# Designing a nanobody against the SIS domain of RP505

The target is the SIS domain of RP505, an uncharacterized protein from Rickettsia prowazekii. The site is largely helical, with a hydrophobic patch bordered by acidic side chains.

Target sequence: IIEFLLSFKGRIILTGIGKSGYIARKIAASFSSTGMPSFYLHPAEASHGDLGMITRNDLVMMLSNSGETKELFNIIEYCNNSSIKIAAMTMNKNSTLAKRSDFLLKIPECQEASLIGTPTISSLIMLSLGDAIMTVIHEERGF

Starting nanobody: DVQLQASGGGSVQAGGSLRLSCVASQNILPPSINGWYRQVPGSQRERVALIYRGFAFYAGSVEGRFTISRDNAKNSIYLQMNNLKPEDSAVYYCRASVGRDYWGQGTQVTVSS

Backbone model:
């Protein structure tokens, strides 16, 4: 992923739903603030005709802990059929998302801190990974 | 002032393993991006592996074969190289980047077929 992004001149489109959607929005803002054109695309809005905004010059970064978030399947199918590259951020390397992606950003499997299964630790790891990618690209471009 | 000292290179046959070490003279590794780079004479220096805040990033040619790690207590960066191929032969340099670049002196890795 780092090698690709260093020569990459397109946009980074982030997507996810629920808490992953909030994380995707934060990462998109961070990338934009460092000169990497980026924005968030909601899966439901994509399904209502916004898929045409995604081009071959884009990378679509998809956040899904399980890799089986059904709301993302239309975007995955569109990108695959249009040869648009996908970066998957997921805990499950064997998931639909991971298998259908060009780049896998595997999140370590972890017990969530909450007894009710709220994705607290995985959310922090996703944010940290997004920050790490941004920082590494920024420093390596100055190299 | 700050020095990085690389070691662990040598000659091995294809399929073999080597473990490179890089020791920093001061405690600068935790806030920096750390990495290993390699260079064949006449070519540009190539990124091999980076580590930052516990996340490792690898060149596609070494992914699944090489592992970068960091030991903050020993102020050291490591590169475990498994299933070595002749095309992995190069001088390997460690780097720490924190506002400024620090480079090791290099260690030669030679893989014979």
């Amino acid at each position: 992923i780092i090698e690709f992004l260093l020569s990459f001149k397109g946009r980074i489109i982030l997507t996810g739903i629920g808490k992953s959607g909030y994380i995707a929005r934060k990462i998109a803002a961070s990338f934009s603030s460092t000169g990497m054109p980026s924005f968030y695309l909601h899966p439901a809005e994509a399904s209502h005709g916004d898929l045409g905004m995604i081009t071959r010059n884009d990378l679509v970064m998809m956040l899904s802990n399980s890799g089986e978030t059904k709301e993302l399947f239309n975007i995955i199918e569109y990108c695959n059929n249009s040869s648009i590259k996908i970066a998957a951020m997921t805990m499950n390397k064997n998931s639909t998302l991971a298998k259908r992606s060009d780049f896998l950003l595997k999140i370590p499997e972890c017990q969530e801190a909450s007894l009710i299964g709220t994705p607290t630790i995985s959310s922090l790891i996703m944010l940290s990974l997004g920050d790490a990618i941004m920082t590494v690209i920024h420093e390596e471009r100055g190299f | 002032d700050v020095q990085l000292q690389a070691s662990g290179g040598g000659s091995v046959q294809a399929g073999g393993s080597l473990r490179l070490s890089c020791v920093a003279s001061q405690n600068i590794l935790p806030p920096s991006i750390n990495g290993w780079y390699r260079q064949v004479p006449g070519s540009q220096r190539e990124r091999v592996a980076l580590i930052y805040r516990g996340f490792a990033f690898y060149a596609g040619s070494v992914e699944g074969r090489f592992t970068i790690s960091r030991d903050n207590a020993k102020n050291s960066i490591y590169l475990q190289m498994n299933n070595l191929k002749p095309e992995d032969s190069a001088v390997y340099y460690c780097r720490a980047s924190v506002g400024r670049d620090y480079w090791g002196q290099g260690t030669q890795v030679t893989v014979s077929s």

All structures and binding effects described here are computed, not measured. Residues are numbered sequentially along each chain, without an antibody numbering scheme.

Initially, the nanobody's CDR2 residues Y52, F55 and F57 cover the patch around target L129 and A132, while its R47 and R95 form salt bridges with target E140. Each mutant is made from, and compared with, the reference: the best design so far.

## 1. I33L, F55S and S97L

Together, I33L, F55S and S97L are predicted to impair binding severely, so the starting design remains the reference. There, I33 in CDR1 rests against target T135, V136 and E139, F55 covers target I125, S128, L129 and A132, and S97 in CDR3 grazes target E139. The mutant cannot be placed reliably. Trading a phenyl ring for a small polar serine plausibly costs hydrophobic contact, although either leucine may contribute.

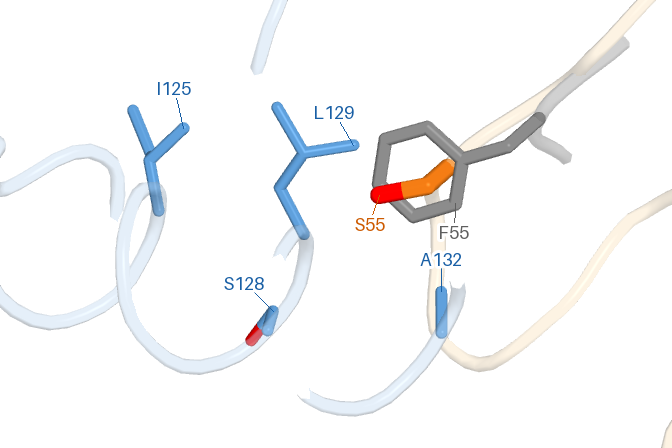
F55S is shown with the old side chain in gray, the new in orange, and target I125, S128, L129 and A132 in blue. Only one of the repeated predictions is pictured each time, with dashes for its possible hydrogen bonds; the text counts only contacts that most of the models share.

## 2. I33V and S97K

With I33V and S97K, the nanobody is more likely to bind, by the model, and this mutant becomes the reference. Where serine hardly reached target E139, the long, positive lysine lies along it, forms a salt bridge and hydrogen-bonds to its backbone. The smaller V33 keeps target V136 and E139 but loses T135. In the framework, Y37 gains contact with target F143, and R47 a salt bridge with target E3. Charge pairing is a likely explanation, though neither mutation is tested alone.

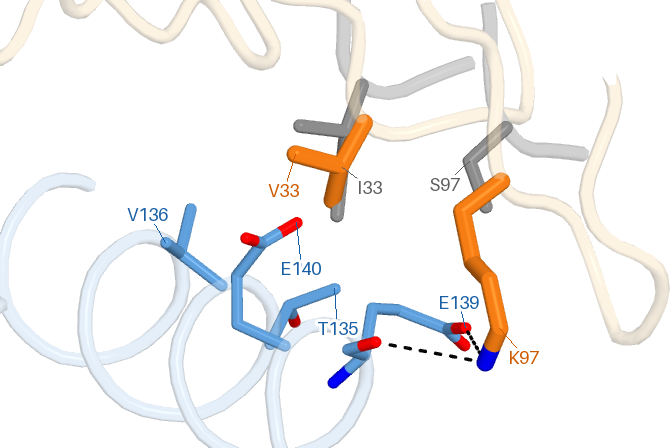
I33V and S97K appear beside target T135, V136, E139 and E140.

## 3. V33R, L50D and F57M

The combination V33R, L50D and F57M is far less likely to bind, by the model, and is discarded. In the reference, V33 touches target V136 and E139, L50 touches target E140, and F57 sits among target I2, L129, I133 and V136. No dependable pose emerges for the mutant. Aspartate may repel target E140, arginine may crowd its surroundings, and flexible methionine may fill the ring's space poorly.

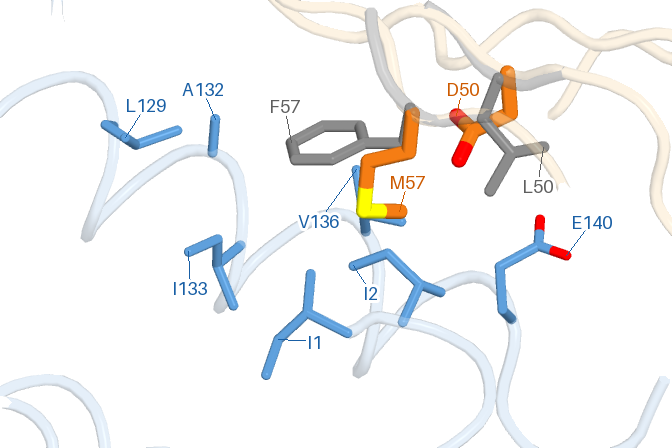
F57M and L50D are overlaid on the reference pose, near target I2, L129, I133, V136 and E140.

## 4. F55V and F57Y

Pairing F55V with F57Y is predicted to impair binding greatly, and the reference stands. The two phenylalanines cover adjoining hydrophobic surfaces that share target L129; the mutant's placement is too uncertain to assign contacts. Valine has less reach, and tyrosine may force a hydroxyl into nonpolar surroundings, so either could be responsible.

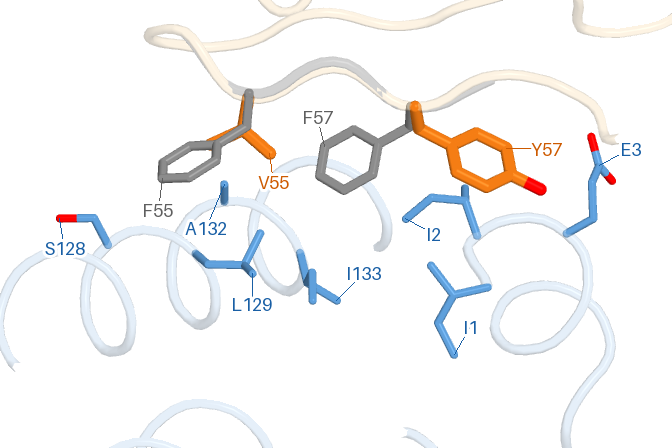
F57Y and F55V are superimposed on the reference pose, with target I2, S128, L129, A132 and I133.

## 5. F55W and D101Q

F55W and D101Q are predicted to improve binding, and both are carried forward. Tryptophan retains the phenylalanine's contacts with target I125, S128, L129 and A132, extends to target P108 and hydrogen-bonds to S128. Its larger ring system, which carries an NH group, seems suited to a nonpolar surface containing a serine. Nanobody position 101 makes no lasting contact before or after, so W55 is the likelier, though unproven, cause.

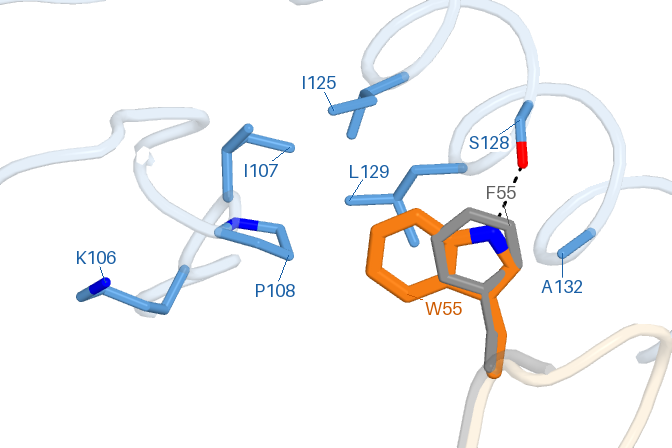
F55W is shown with target P108, I125, S128, L129 and A132.

## 6. V33I, F57D and R95K

By the model, V33I, F57D and R95K make binding much less likely, and none is kept. I33 preserves the valine's contacts, and K95 still pairs with target E140. D57, however, abandons target L129, I133 and V136, touching I2 and hydrogen-bonding to the backbone of target I1 and I2. The pose shifts: W55 leaves target I125 and meets I2 and I133, while R47 loses its bridge to target E3. A carboxylate appears a poor substitute for a ring on this hydrophobic surface.

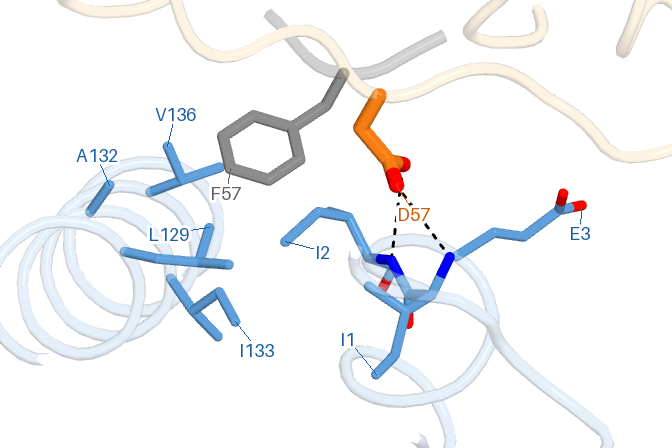
F57D appears with target I1, I2, L129, I133 and V136.

## 7. P30E, P31K and V98R

The mutant carrying P30E, P31K and V98R is more likely to bind, by the model, and takes over as the reference. CDR1 positions 30 and 31 have no stable target contact in either design. R98 now brushes target E139, and V33 gains target T135. These small changes explain little, although altered loop flexibility or extra positive charge near the glutamate could help.

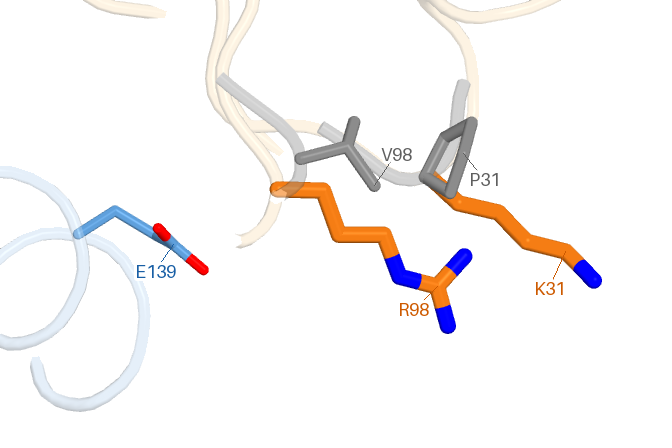
V98R and P31K are drawn with target E139.

## 8. G54E and W55H

Predicted binding is essentially unchanged by G54E and W55H, so the reference stays. Histidine loses target P108 and I125 but keeps S128, L129 and A132, including the S128 hydrogen bond, and adds a bond to the L129 backbone. E54 also bonds to target S128, where glycine made no persistent contact. The new polar interactions may offset the smaller ring.

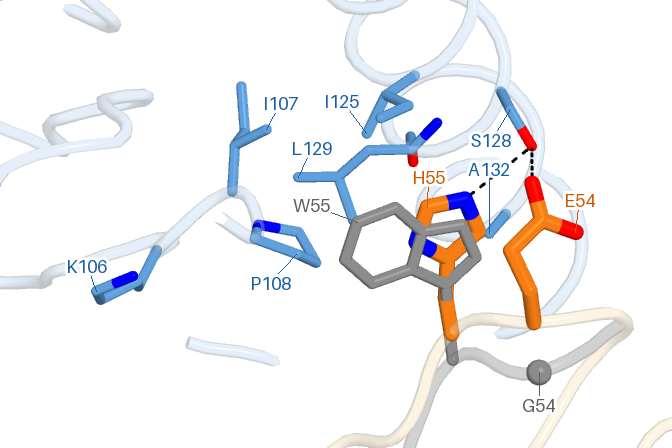
W55H and G54E are shown near target P108, I125, S128, L129 and A132.

## 9. R53Q and R100Q

R53Q and R100Q leave the nanobody about as likely to bind, by the model, and are not adopted. Neither position engages the target steadily, as arginine or as glutamine. This suggests that positive charge away from an acidic partner adds little.

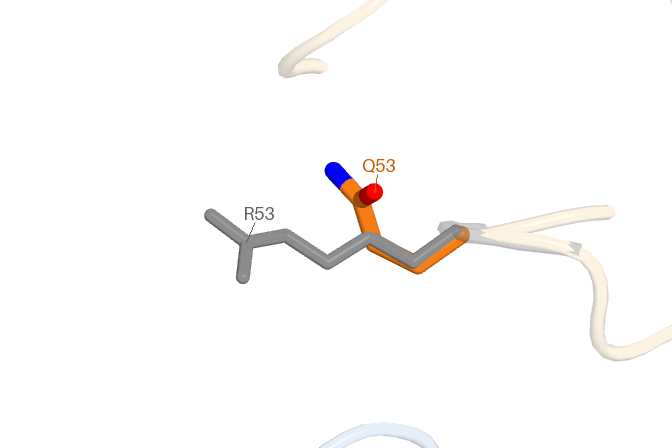
R53Q is shown with no target residue close enough to draw.

## 10. F57H and R98L

F57H with R98L is predicted to impair binding sharply, and the reference is retained. H57 stays against target I2 and hydrogen-bonds to target E3, but gives up L129, I133 and V136. Nanobody R47 also loses its packing against target E140. L98 skims target E139 much as arginine did. Lost hydrophobic contact at position 57 is the more evident explanation, though removing the charge at 98 may matter too.

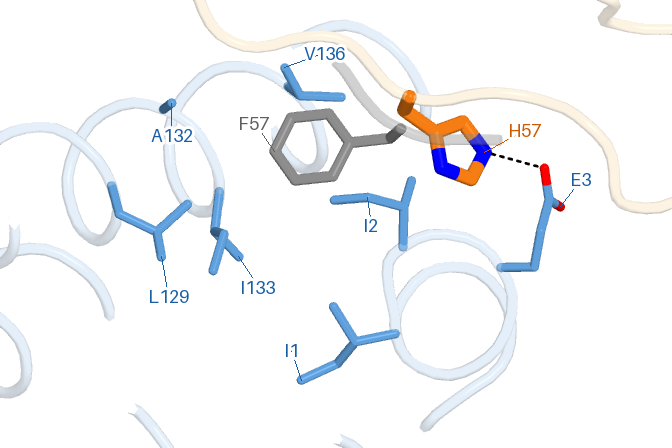
F57H appears alongside target I2, E3, L129, I133 and V136.

## 11. K97Y and G99R

After K97Y and G99R, the nanobody is less likely to bind, by the model, so both are dropped. Tyrosine still leans on target E139 but lacks the lysine's salt bridge and backbone hydrogen bond. The bond from the G99 backbone to target E139 also disappears, and R99 finds no steady partner. A positive charge two positions along evidently does not replace these interactions.

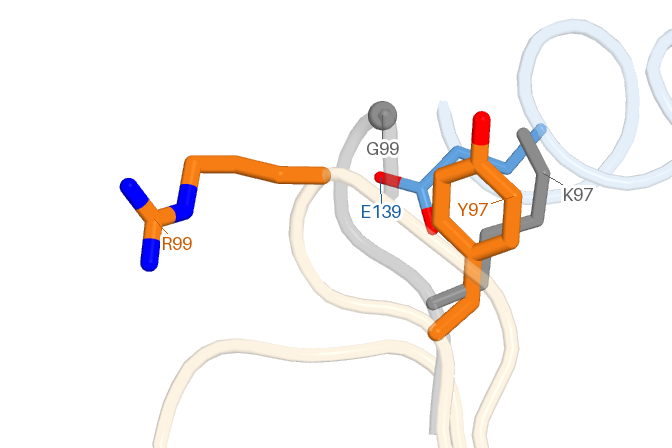
K97Y and G99R are shown with target E139.

## 12. V33N, W55L and R95N

A large loss of binding is predicted for V33N, W55L and R95N, and the reference holds. The mutant has no trustworthy pose. Its mutations put at risk the V33 contacts around target V136, the W55 contacts around target S128, and the R95 salt bridge to target E140, which neutral asparagine cannot form. Their separate costs are unknown.

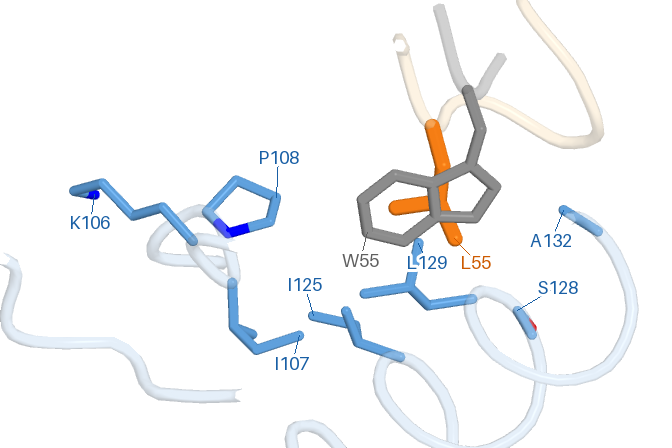
W55L is drawn with target P108, I125, S128, L129 and A132.

## 13. W55H and R100V

Combining W55H and R100V has little predicted effect on binding, and the reference is unchanged. Histidine again trades target P108 and I125 for a hydrogen bond to the L129 backbone while keeping its bond to S128. Nanobody position 100 remains unengaged, and R47 gains contact with target F143. Together with mutant 8, this suggests that a smaller hydrogen-bonding ring can serve at position 55.

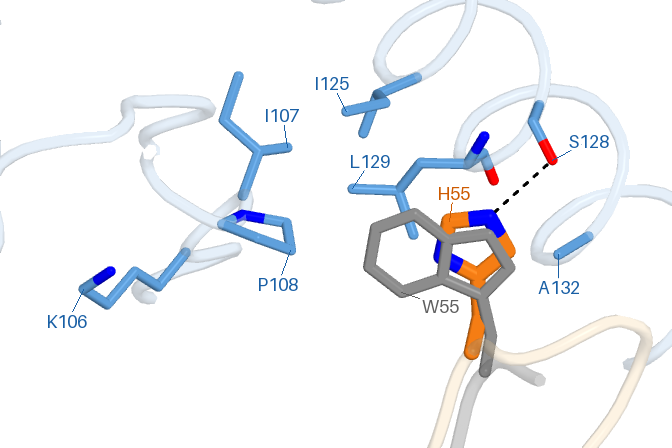
W55H appears with target P108, I125, S128, L129 and A132.

## 14. L50N and Y52F

The L50N and Y52F mutant is about as likely to bind as the reference, by the model, and does not replace it. F52 touches target A132 and T135 as tyrosine did, so the hydroxyl seems dispensable. N50 exchanges leucine's packing against target E140 for a hydrogen bond and touches target V136. Nanobody R47 loses its bridge to target E140, perhaps balanced by new contacts that include a bond from the G60 backbone to target E3.

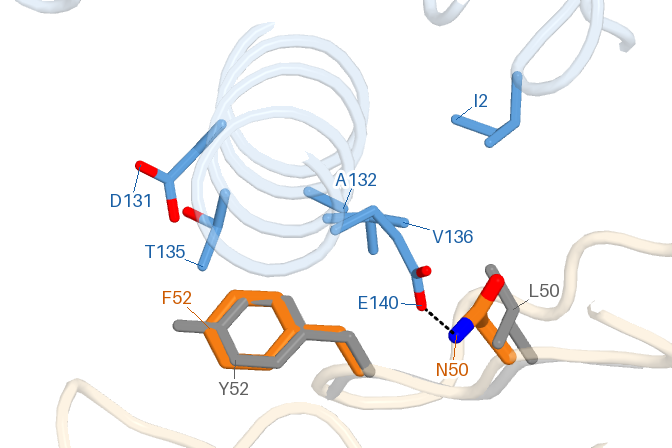
Y52F and L50N are shown near target A132, T135, V136 and E140.

## 15. V33Q, W55F and R98M

V33Q, W55F and R98M are predicted to impair binding substantially and are set aside. Q33 keeps target V136 and bonds to E140, but loses T135 and E139. F55 gives up target P108 and the S128 hydrogen bond. M98 makes no stable contact, and the G99 backbone no longer bonds to target E139. Since phenylalanine served at position 55 in earlier references, the disruption around E139 probably contributes.

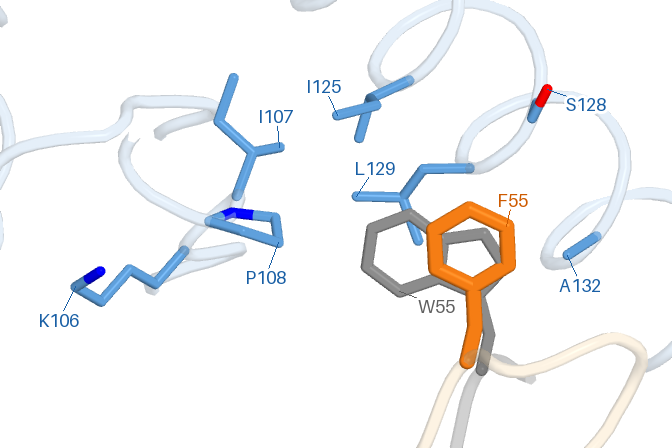
W55F is drawn beside target P108, I125, S128, L129 and A132.

## What the target wants from a binder

The best design is mutant 7, which carries P30E, P31K, I33V, F55W, S97K, V98R and D101Q. By the model, it is far more likely to bind than the starting nanobody, and its interface is predicted with moderate confidence.

Final sequence: DVQLQASGGGSVQAGGSLRLSCVASQNILEKSVNGWYRQVPGSQRERVALIYRGWAFYAGSVEGRFTISRDNAKNSIYLQMNNLKPEDSAVYYCRAKRGRQYWGQGTQVTVSS

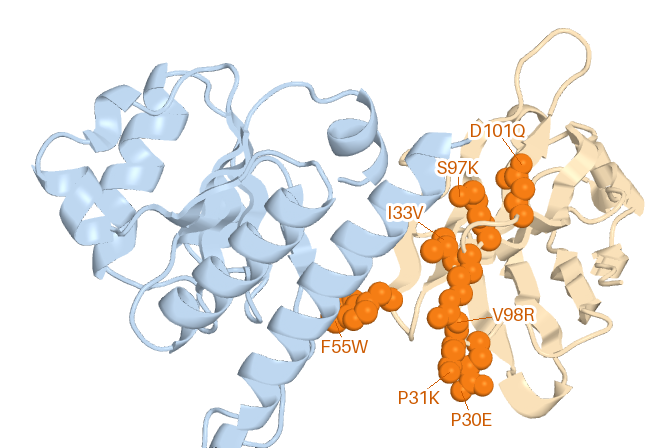
The final complex shows the target in pale blue and the nanobody in pale orange, with side chains that differ from the start as orange spheres.

The predictions favor aromatic CDR2 residues over the hydrophobic patch. Position 57 suits phenylalanine, against target I2, L129, I133 and V136; every mutant replacing it fares far worse, though each carries other mutations. Position 55 suits tryptophan or histidine, rings that hydrogen-bond to target S128, while position 52 accepts tyrosine or phenylalanine. Nearby, position 33 favors a compact hydrophobic residue such as valine, and position 50 accepts leucine or asparagine.

At the acidic border, the predictions favor precisely placed partners: K97 and the G99 backbone for target E139, Y37 and R95 for target E140, and R47 for target E3 and E140. With the caution that mutations come in groups, they argue against polar or charged residues at 33 and 57, nonaromatic residues at 55, an acid at 50, and CDR3 changes that break the bonds to target E139.